Nanobody variants against a cyanobacterial plasmid stabilization protein

A tryptophan sits on one strand of the target site, among aliphatic side chains and loops that carry glutamates. The target is a plasmid stabilization system protein from Cyanophyceae, and the binder is a nanobody. Every structure and outcome here reflects a computed view of the interface, and none comes from an experiment.

Target sequence: MKFIVIHTEARKELDAAIAYYEAQKVGLGLDLLSEVETVILKIQQNPNLGTPHKIAGIRRYTIQRFPYIIFYTELEAVIWVIAIAHSKRKPNYWKQRNLETE

Starting nanobody: DVQLVESGGGLVQAGGSLRLSCAASGFTFSNYYMYWGRQAPGKGREWVSDISTSGSITYYASSVKGRFTISRDNAKNTLYLQMNNLKPEDTALYYCVKLTLSGDGVPHEVWGQGTQVTVSS

Computed backbone of the complex, before any changes:
Amino acid sequence: MKFIVIHTEARKELDAAIAYYEAQKVGLGLDLLSEVETVILKIQQNPNLGTPHKIAGIRRYTIQRFPYIIFYTELEAVIWVIAIAHSKRKPNYWKQRNLETE
Amino acid sequence: DVQLVESGGGLVQAGGSLRLSCAASGFTFSNYYMYWGRQAPGKGREWVSDISTSGSITYYASSVKGRFTISRDNAKNTLYLQMNNLKPEDTALYYCVKLTLSGDGVPHEVWGQGTQVTVSS
């Protein structure tokens, strides 16, 4: 099984989402965290779990209880989680994360 | 152009130590997650250790935890792997790896040429 690398900005997105839902109802942010962790473990076991996204090499998985989508890619030695995106955010807003400037 | 140049490999007896270096150029090194990968003879490429952009968060494969230490010097654009208490199963070609997205948002890894580490019993 390949190691899961979570992009720093994706981690920040998750932390913010957890804080938001915890403020709505005690324990709700922990429910989100638990579901995300479960999905990430499933992705680690089966990288093809999500559906292909329009950008080549990227797959997406929609969280069932929360309006969040996990965007990830399987690379040679790791699985890279690039975004944990609210479904209402602009499509592909994370596309520019860690681009080479040329 | 992006370049990753590994050095510091060699032949060492079991129990010995080596320090690998990776000189990075052609990109803003401090903005990128970096990791060390390795490939043993006849095996696939394997993740060994990674490090956050600032160097403050590190992770290790269970097979190397407690023996290897990843670090980075962002002022020198250099990634390091200190390898202690080396074992014959650590014998591999070691690679410095950059995670990146192309201008189209397509994800890929950029791998260096590698530096050979050979651990004799």
């Amino acid at each position: 099984m390949k190691f899961i690398v979570i992009h720093t900005e994706a981690r920040k997105e998750l932390d913010a989402a957890i804080a938001y839902y915890e403020a709505q109802k005690v324990g709700l942010g922990l429910d989100l965290l638990s579901e995300v962790e479960t999905v990430i473990l499933k992705i680690q076991q089966n990288p093809n779990l999500g559906t292909p996204h329009k950008i080549a090499g990227i797959r997406r998985y929609t969280i069932q209880r929360f309006p969040y989508i996990i965007f990830y890619t399987e690379l040679e030695a790791v699985i890279w989680v690039i975004a944990i995106a609210h479904s209402k955010r602009k499509p592909n807003y994370w596309k520019q994360r860690n681009l080479e400037t040329e | 152009d992006v370049q990753l140049v590994e050095s510091g490999g060699g032949l060492v007896q079991a129990g010995g130590s080596l320090r690998l270096s990776c000189a990075a150029s052609g990109f803003t090194f401090s903005n990128y997650y970096m990791y060390w990968g390795r490939q043993a003879p006849g095996k696939g490429r394997e993740w060994v250790s990674d490090i956050s952009t600032s160097g403050s968060i590190t992770y290790y494969a269970s097979s190397v935890k407690g023996r290897f230490t990843i670090s980075r010097d962002n002022a020198k654009n250099t990634l390091y792997l200190q390898m202690n208490n080396l074992k014959p199963e650590d014998t591999a070609l070691y690679y410095c790896v950059k995670l990146t997205l192309s201008g189209d948002g397509v994800p890929h890894e950029v791998w260096g040429q590698g530096t050979q580490v050979t651990v004799s019993s």

Numbering runs sequentially along each chain and follows no antibody scheme. The starting nanobody serves as the first running best.

L99V shortens a CDR3 leucine that rests against target strand residues V5 and W80. The likely effect is that predicted binding gets much weaker. The variant has no reliable pose, so its contacts cannot be read. Valine may be too short to reach across this hydrophobic patch, and the leucine stays.

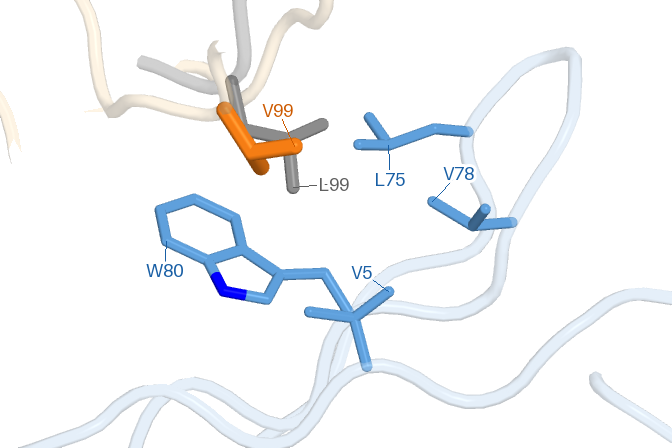
L99V near target V5, L75, V78 and W80, with the old side chain gray, the new one orange and target residues blue. Dashes in these pictures mark polar contacts in a single prediction; only those that persist from model to model count as bonds in the text.

D104T removes a negative charge from CDR3, where the aspartate only grazes target I55 and K95. For this variant, predicted affinity falls relative to the running best. Its placement on the target is uncertain. Aspartate may offer an attraction to target K95 or help shape the loop, and it is kept.

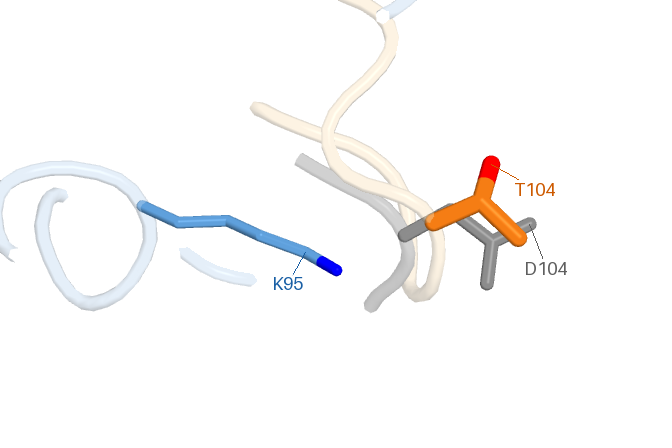
D104T beside target K95.

L101I moves the branch point of a CDR3 side chain that lies against target W80 and R97. Here the computed binding verdict is neutral. Isoleucine keeps both partners and adds target I82 and L99, while binder P107 reaches target I82 and binder E109 hydrogen-bonds to the backbone of target A77. The added contacts bring no clear benefit, so leucine remains.

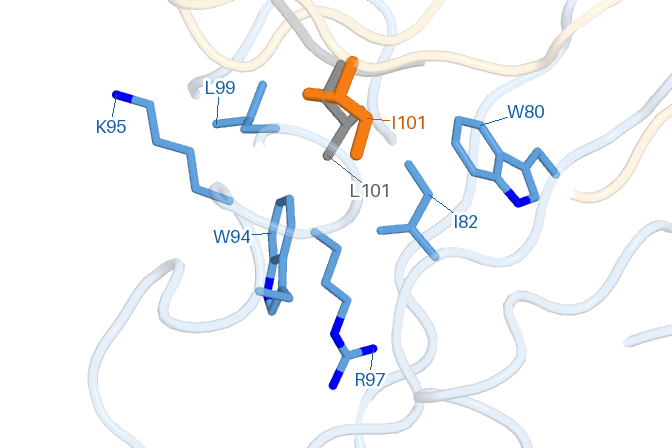
L101I among target W80, I82, R97 and L99.

L101F puts an aromatic ring in place of the same leucine, next to target W80 and R97. Binding is expected to get weaker. Phenylalanine meets target W80, I82 and N98 and forms backbone hydrogen bonds with N98 and E100, but loses R97. Since leucine and isoleucine both keep that contact, the ring may be too bulky to sit as they do. It is not carried forward.

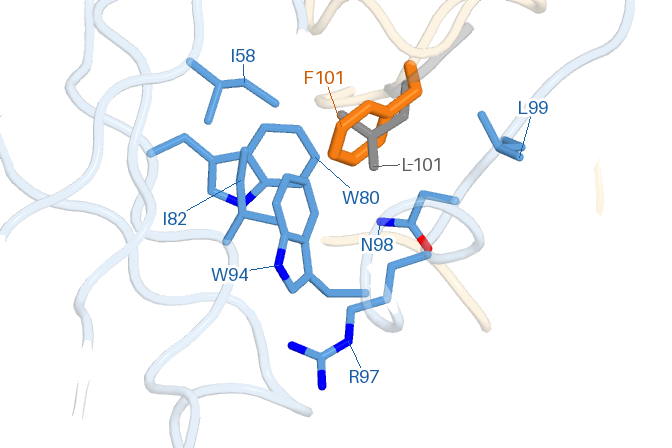
L101F among target W80, I82, R97 and N98.

E109Y replaces a CDR3 glutamate that contacts target L75 and E76 and hydrogen-bonds to the E76 backbone, despite their like charges. Modelled affinity falls far below that of the running best. No dependable pose emerges. The backbone hydrogen bond may be worth more than relief from repulsion, or the ring may not fit. Glutamate stays.

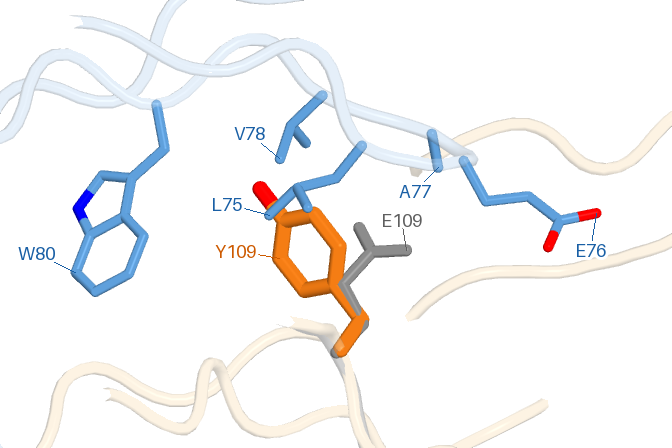
E109Y laid onto the earlier design's pose, near target L75, E76, A77 and V78.

G105L adds a side chain at a CDR3 glycine that brushes target I55, I58 and K95. The predicted binding verdict is unfavorable. The variant cannot be placed with confidence. The loop may need a backbone shape that glycine allows, or may lack room for leucine, and the running best is unchanged.

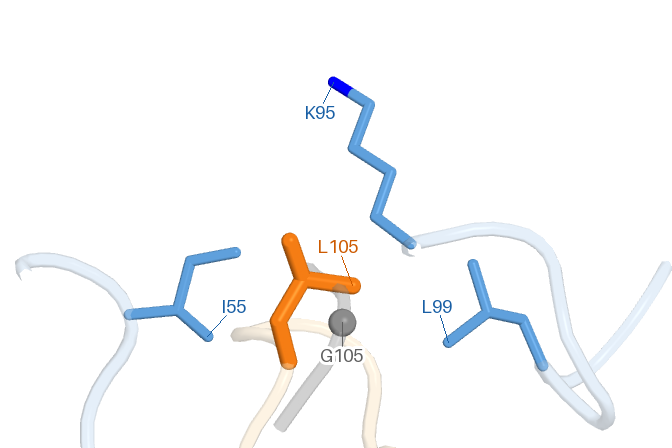
G105L near target I55, K95 and L99.

Y33R exchanges a CDR1 tyrosine, which leans on target V5, for a long, positively charged side chain. The expected effect is stronger binding. Arginine hydrogen-bonds to the backbone of target I6 and lies against target E100, whose opposite charge probably suits it. Binder N31 gains contact with target L99 and a backbone hydrogen bond with E100, and binder Y35 trades target V78 for V5. Binder Y32 and T100 lose their hydrogen bonds to the backbones of target L99 and N98, respectively. Y33R joins the running best.

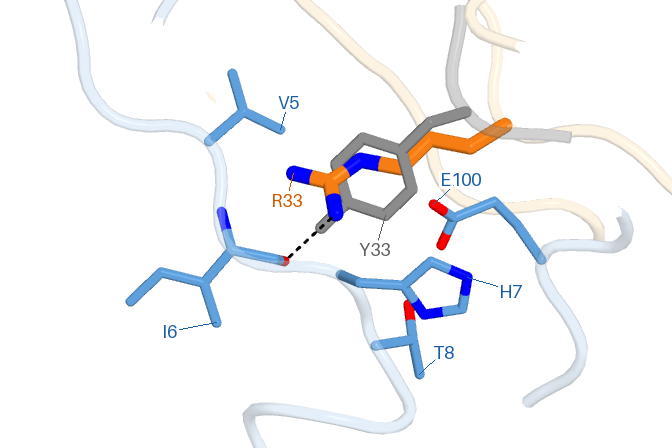
Y33R near target V5, I6 and E100.

S54V replaces a CDR2 serine that hydrogen-bonds to E102, the target's last residue. Predicted affinity rises relative to the running best. Valine packs against target E102 and hydrogen-bonds to it through the main chain, while binder G103 gains a backbone hydrogen bond to target Q96. The benefit may come from adding packing while keeping a polar link. S54V is carried forward with Y33R.

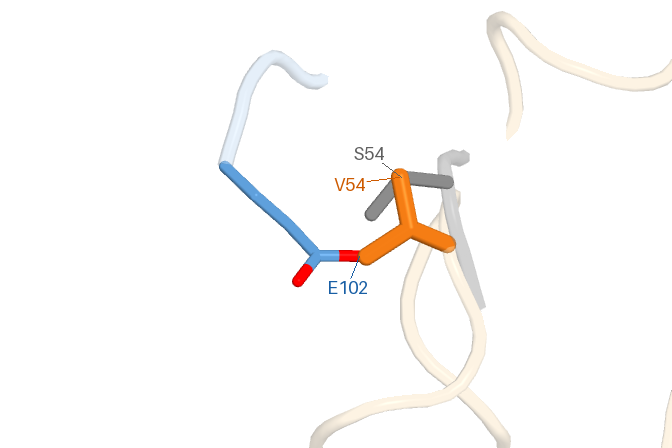
S54V beside target E102.

R33Y, made with V54 now in place, returns tyrosine to the position where arginine engages target I6 and E100. The computed binding verdict is strongly unfavorable. Tyrosine lies along target V5, H7 and T8, with hydrogen bonds to I6 and T8. Binder Y32 regains its bond to the target L99 backbone, and binder Y35 shifts from target V5 to A77 and V78. However, position 33 leaves target E100, and binder N31 loses target L99 and E100. This suggests that holding the tail around E100 matters more than the contacts gained. Arginine stays.

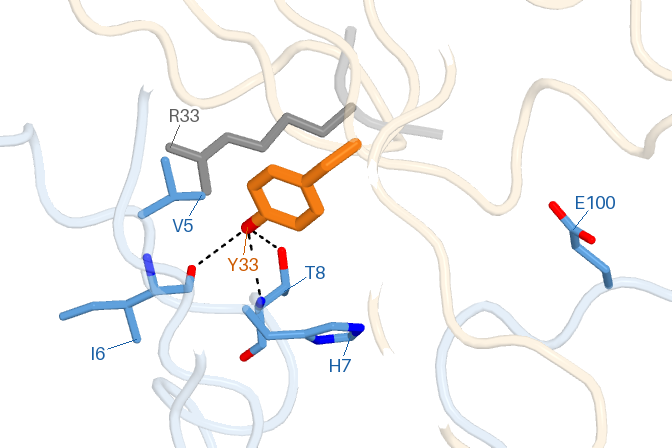
R33Y near target V5, I6, H7, T8 and E100.

V106G strips the side chain from a CDR3 valine in marginal contact with target I55 and A56. Binding is predicted to get weaker. Glycine only skims target A56, and contacts shift elsewhere: among other changes, binder L99 loses target V78 and binder G103 loses its bond to target Q96. Added flexibility may unsettle the loop, and valine is retained.

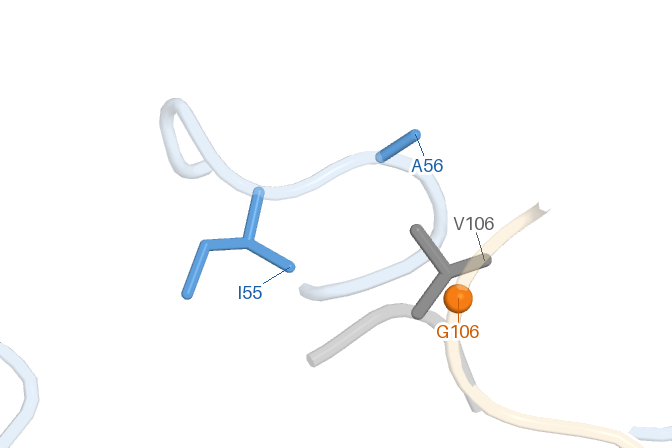
V106G near target I55 and A56.

Y35H puts a smaller ring at a CDR1 position that touches target V5. For this variant, modelled affinity rises. Histidine keeps that contact, and binder L99 now packs against target V5 as well. The smaller ring plausibly lets the leucine settle onto the strand. The running best now carries Y33R+Y35H+S54V.

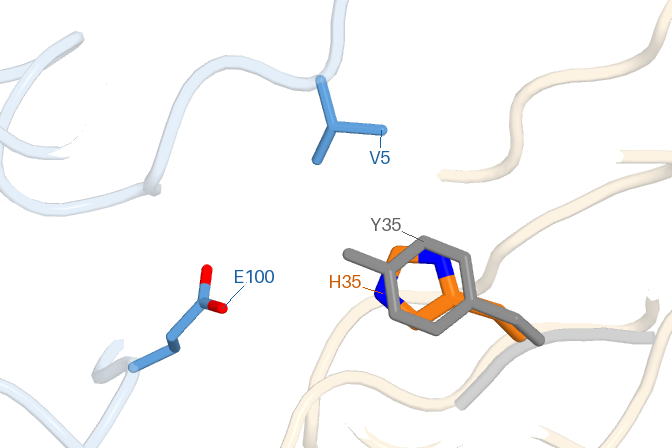
Y35H near target V5 and E100.

T53E brings an acid to CDR2, where threonine rests on target E100 and hydrogen-bonds to target E102 through both backbone and side chain. The predicted verdict on binding is unfavorable. Glutamate contacts target E100 and T101 and bonds to the T101 backbone, but gives up the bonds to E102. Binder R33 also loses its packing on target E100. Repulsion from the nearby target glutamates probably adds to the cost, and threonine stays.

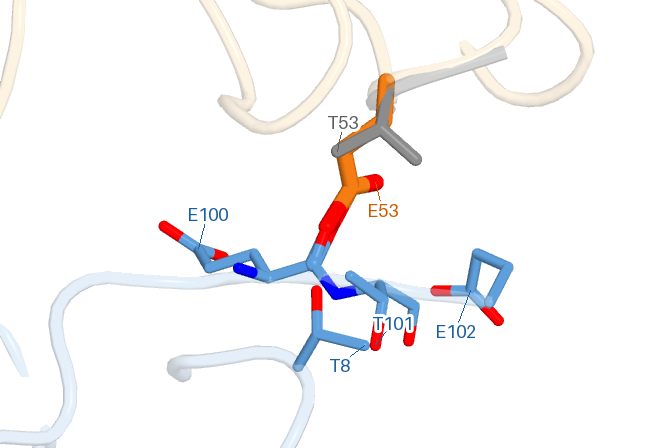
T53E near target T8, E100, T101 and E102.

T53L places a nonpolar side chain at the same threonine, beside target E100 and E102. The likely effect is weaker computed binding. Leucine touches both and keeps the backbone hydrogen bond to E102, but the side-chain bond is gone, as is the bond between binder N31 and target E100. Both substitutions here remove the hydroxyl, which suggests that it matters. Leucine is set aside.

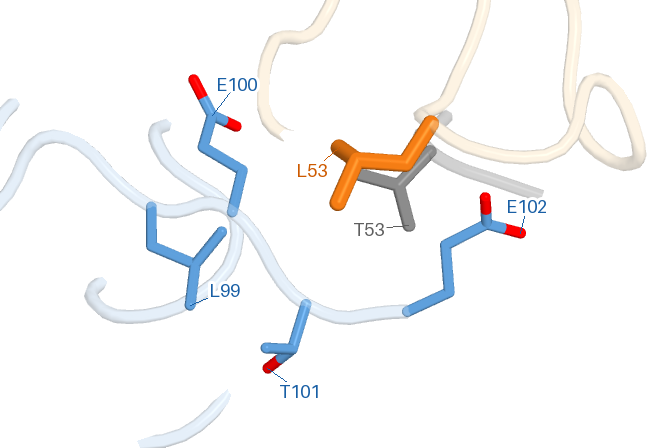
T53L near target L99, E100, T101 and E102.

E109R reverses the charge of the CDR3 glutamate that lies against target L75 and E76 and now bonds to the backbones of E76 and A77. Predicted affinity falls steeply relative to the running best, and no trustworthy pose results. Arginine might seem a natural partner for target E76, but like tyrosine it lacks the carboxylate that probably accepts hydrogen bonds from this loop's backbone. Glutamate is kept.

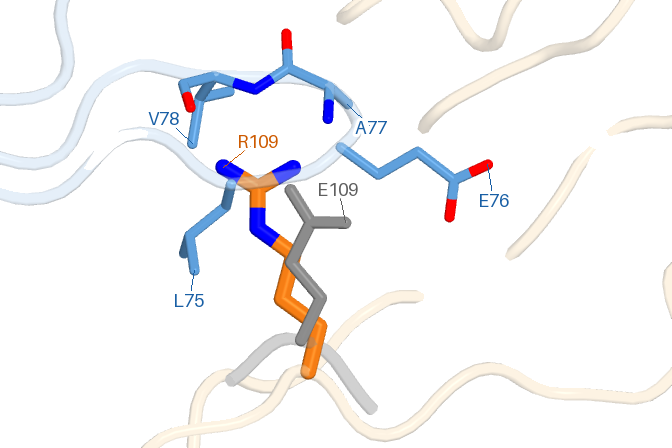
E109R laid onto the earlier design's pose, near target L75, E76, A77 and V78.

V106R puts a long, charged side chain where valine grazes target I55 and A56. The modelled binding verdict is neutral. Arginine makes fuller contact with target A56 without a clear gain. Taken with the glycine variant, this suggests that having a side chain here matters more than its kind. Valine remains.

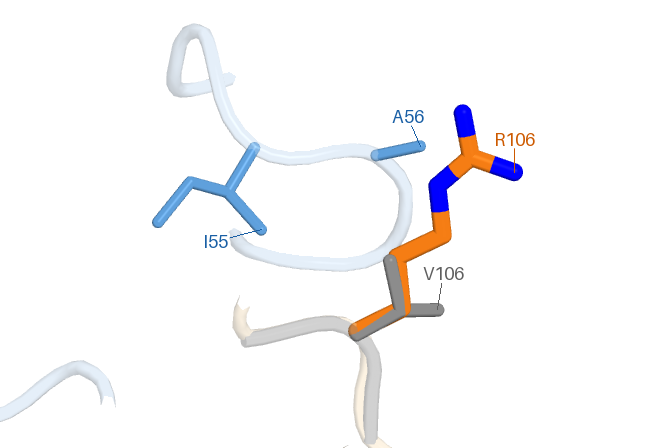
V106R near target I55 and A56.

S52T adds a methyl group to a CDR2 serine that touches and hydrogen-bonds to target E102. Binding is expected to get neither stronger nor weaker. Threonine makes the same contacts, presumably because it keeps the hydroxyl. The running best retains serine.

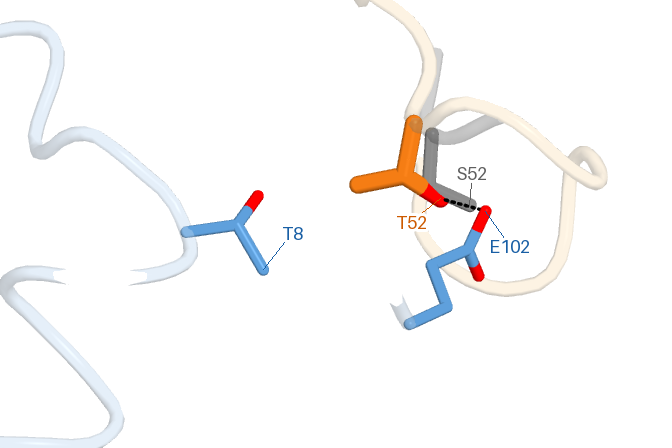
S52T near target T8 and E102.

Y32F removes the hydroxyl from a CDR1 tyrosine lying against target N98 and L99. Computed affinity stays about level. Phenylalanine keeps only the N98 contact, so the hydroxyl and the contact with target L99 appear to add little in this background. The substitution is not adopted.

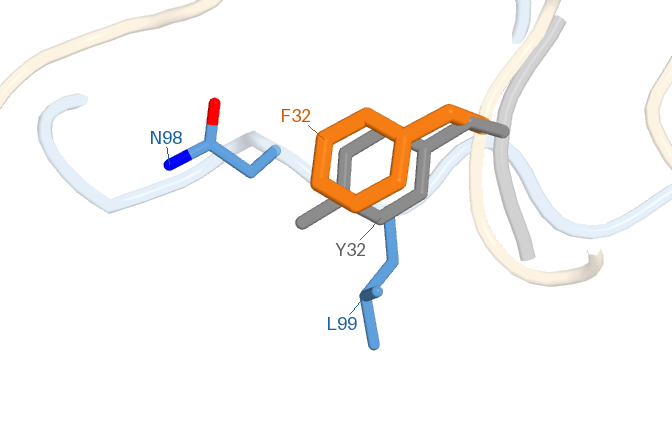
Y32F near target N98 and L99.

H108W enlarges a CDR3 histidine that only just reaches target L75. The predicted binding verdict is neutral. Tryptophan makes equally slight contact, which suggests a position at the edge of the interface. Histidine stays.

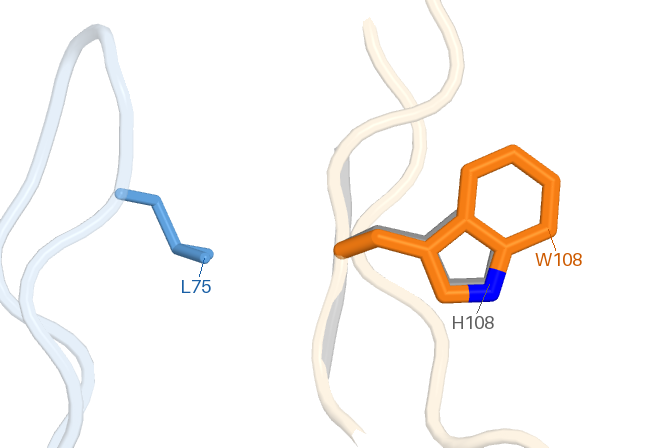
H108W beside target L75.

The best design overall is Y33R+Y35H+S54V. It has a confidently modelled interface, including a salt bridge between binder R33 and target E100, and its predicted binding is far better than that of the start.

Final nanobody: DVQLVESGGGLVQAGGSLRLSCAASGFTFSNYRMHWGRQAPGKGREWVSDISTVGSITYYASSVKGRFTISRDNAKNTLYLQMNNLKPEDTALYYCVKLTLSGDGVPHEVWGQGTQVTVSS

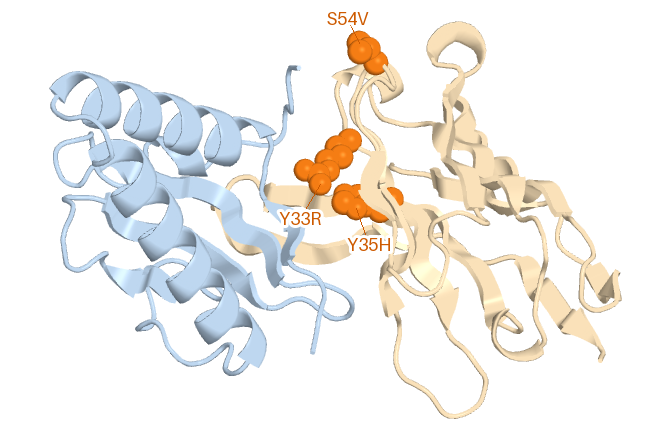
The whole final complex, with the target pale blue, the binder pale orange and the side chains that differ from the start as orange spheres.

The predictions favor a binder that covers the hydrophobic strands around target W80 while holding the target's acidic tail. On the strands, they favor leucine at binder position 99, leucine or isoleucine at 101, and histidine over tyrosine at 35. Binder P107, W47 and W111 add packing, and binder R45 pairs with target E76, though no variant tests these positions. At the tail, the preferred binder residues are arginine at 33 for target E100 and, around target E102, a small hydroxyl side chain at 52, threonine at 53 and valine at 54. Glutamate is favored at binder position 109, where it bonds to the backbone of target E76 and A77 despite the like charge nearby.

The binder changes that the predictions disfavor are valine at 99, phenylalanine at 101, tyrosine at 33, loss of the hydroxyl at 53, and tyrosine or arginine at 109. Light contact does not make a CDR3 position free to change: arginine at 106 and tryptophan at 108 are tolerated, but the predictions favor keeping binder D104 and G105 and avoiding glycine at 106.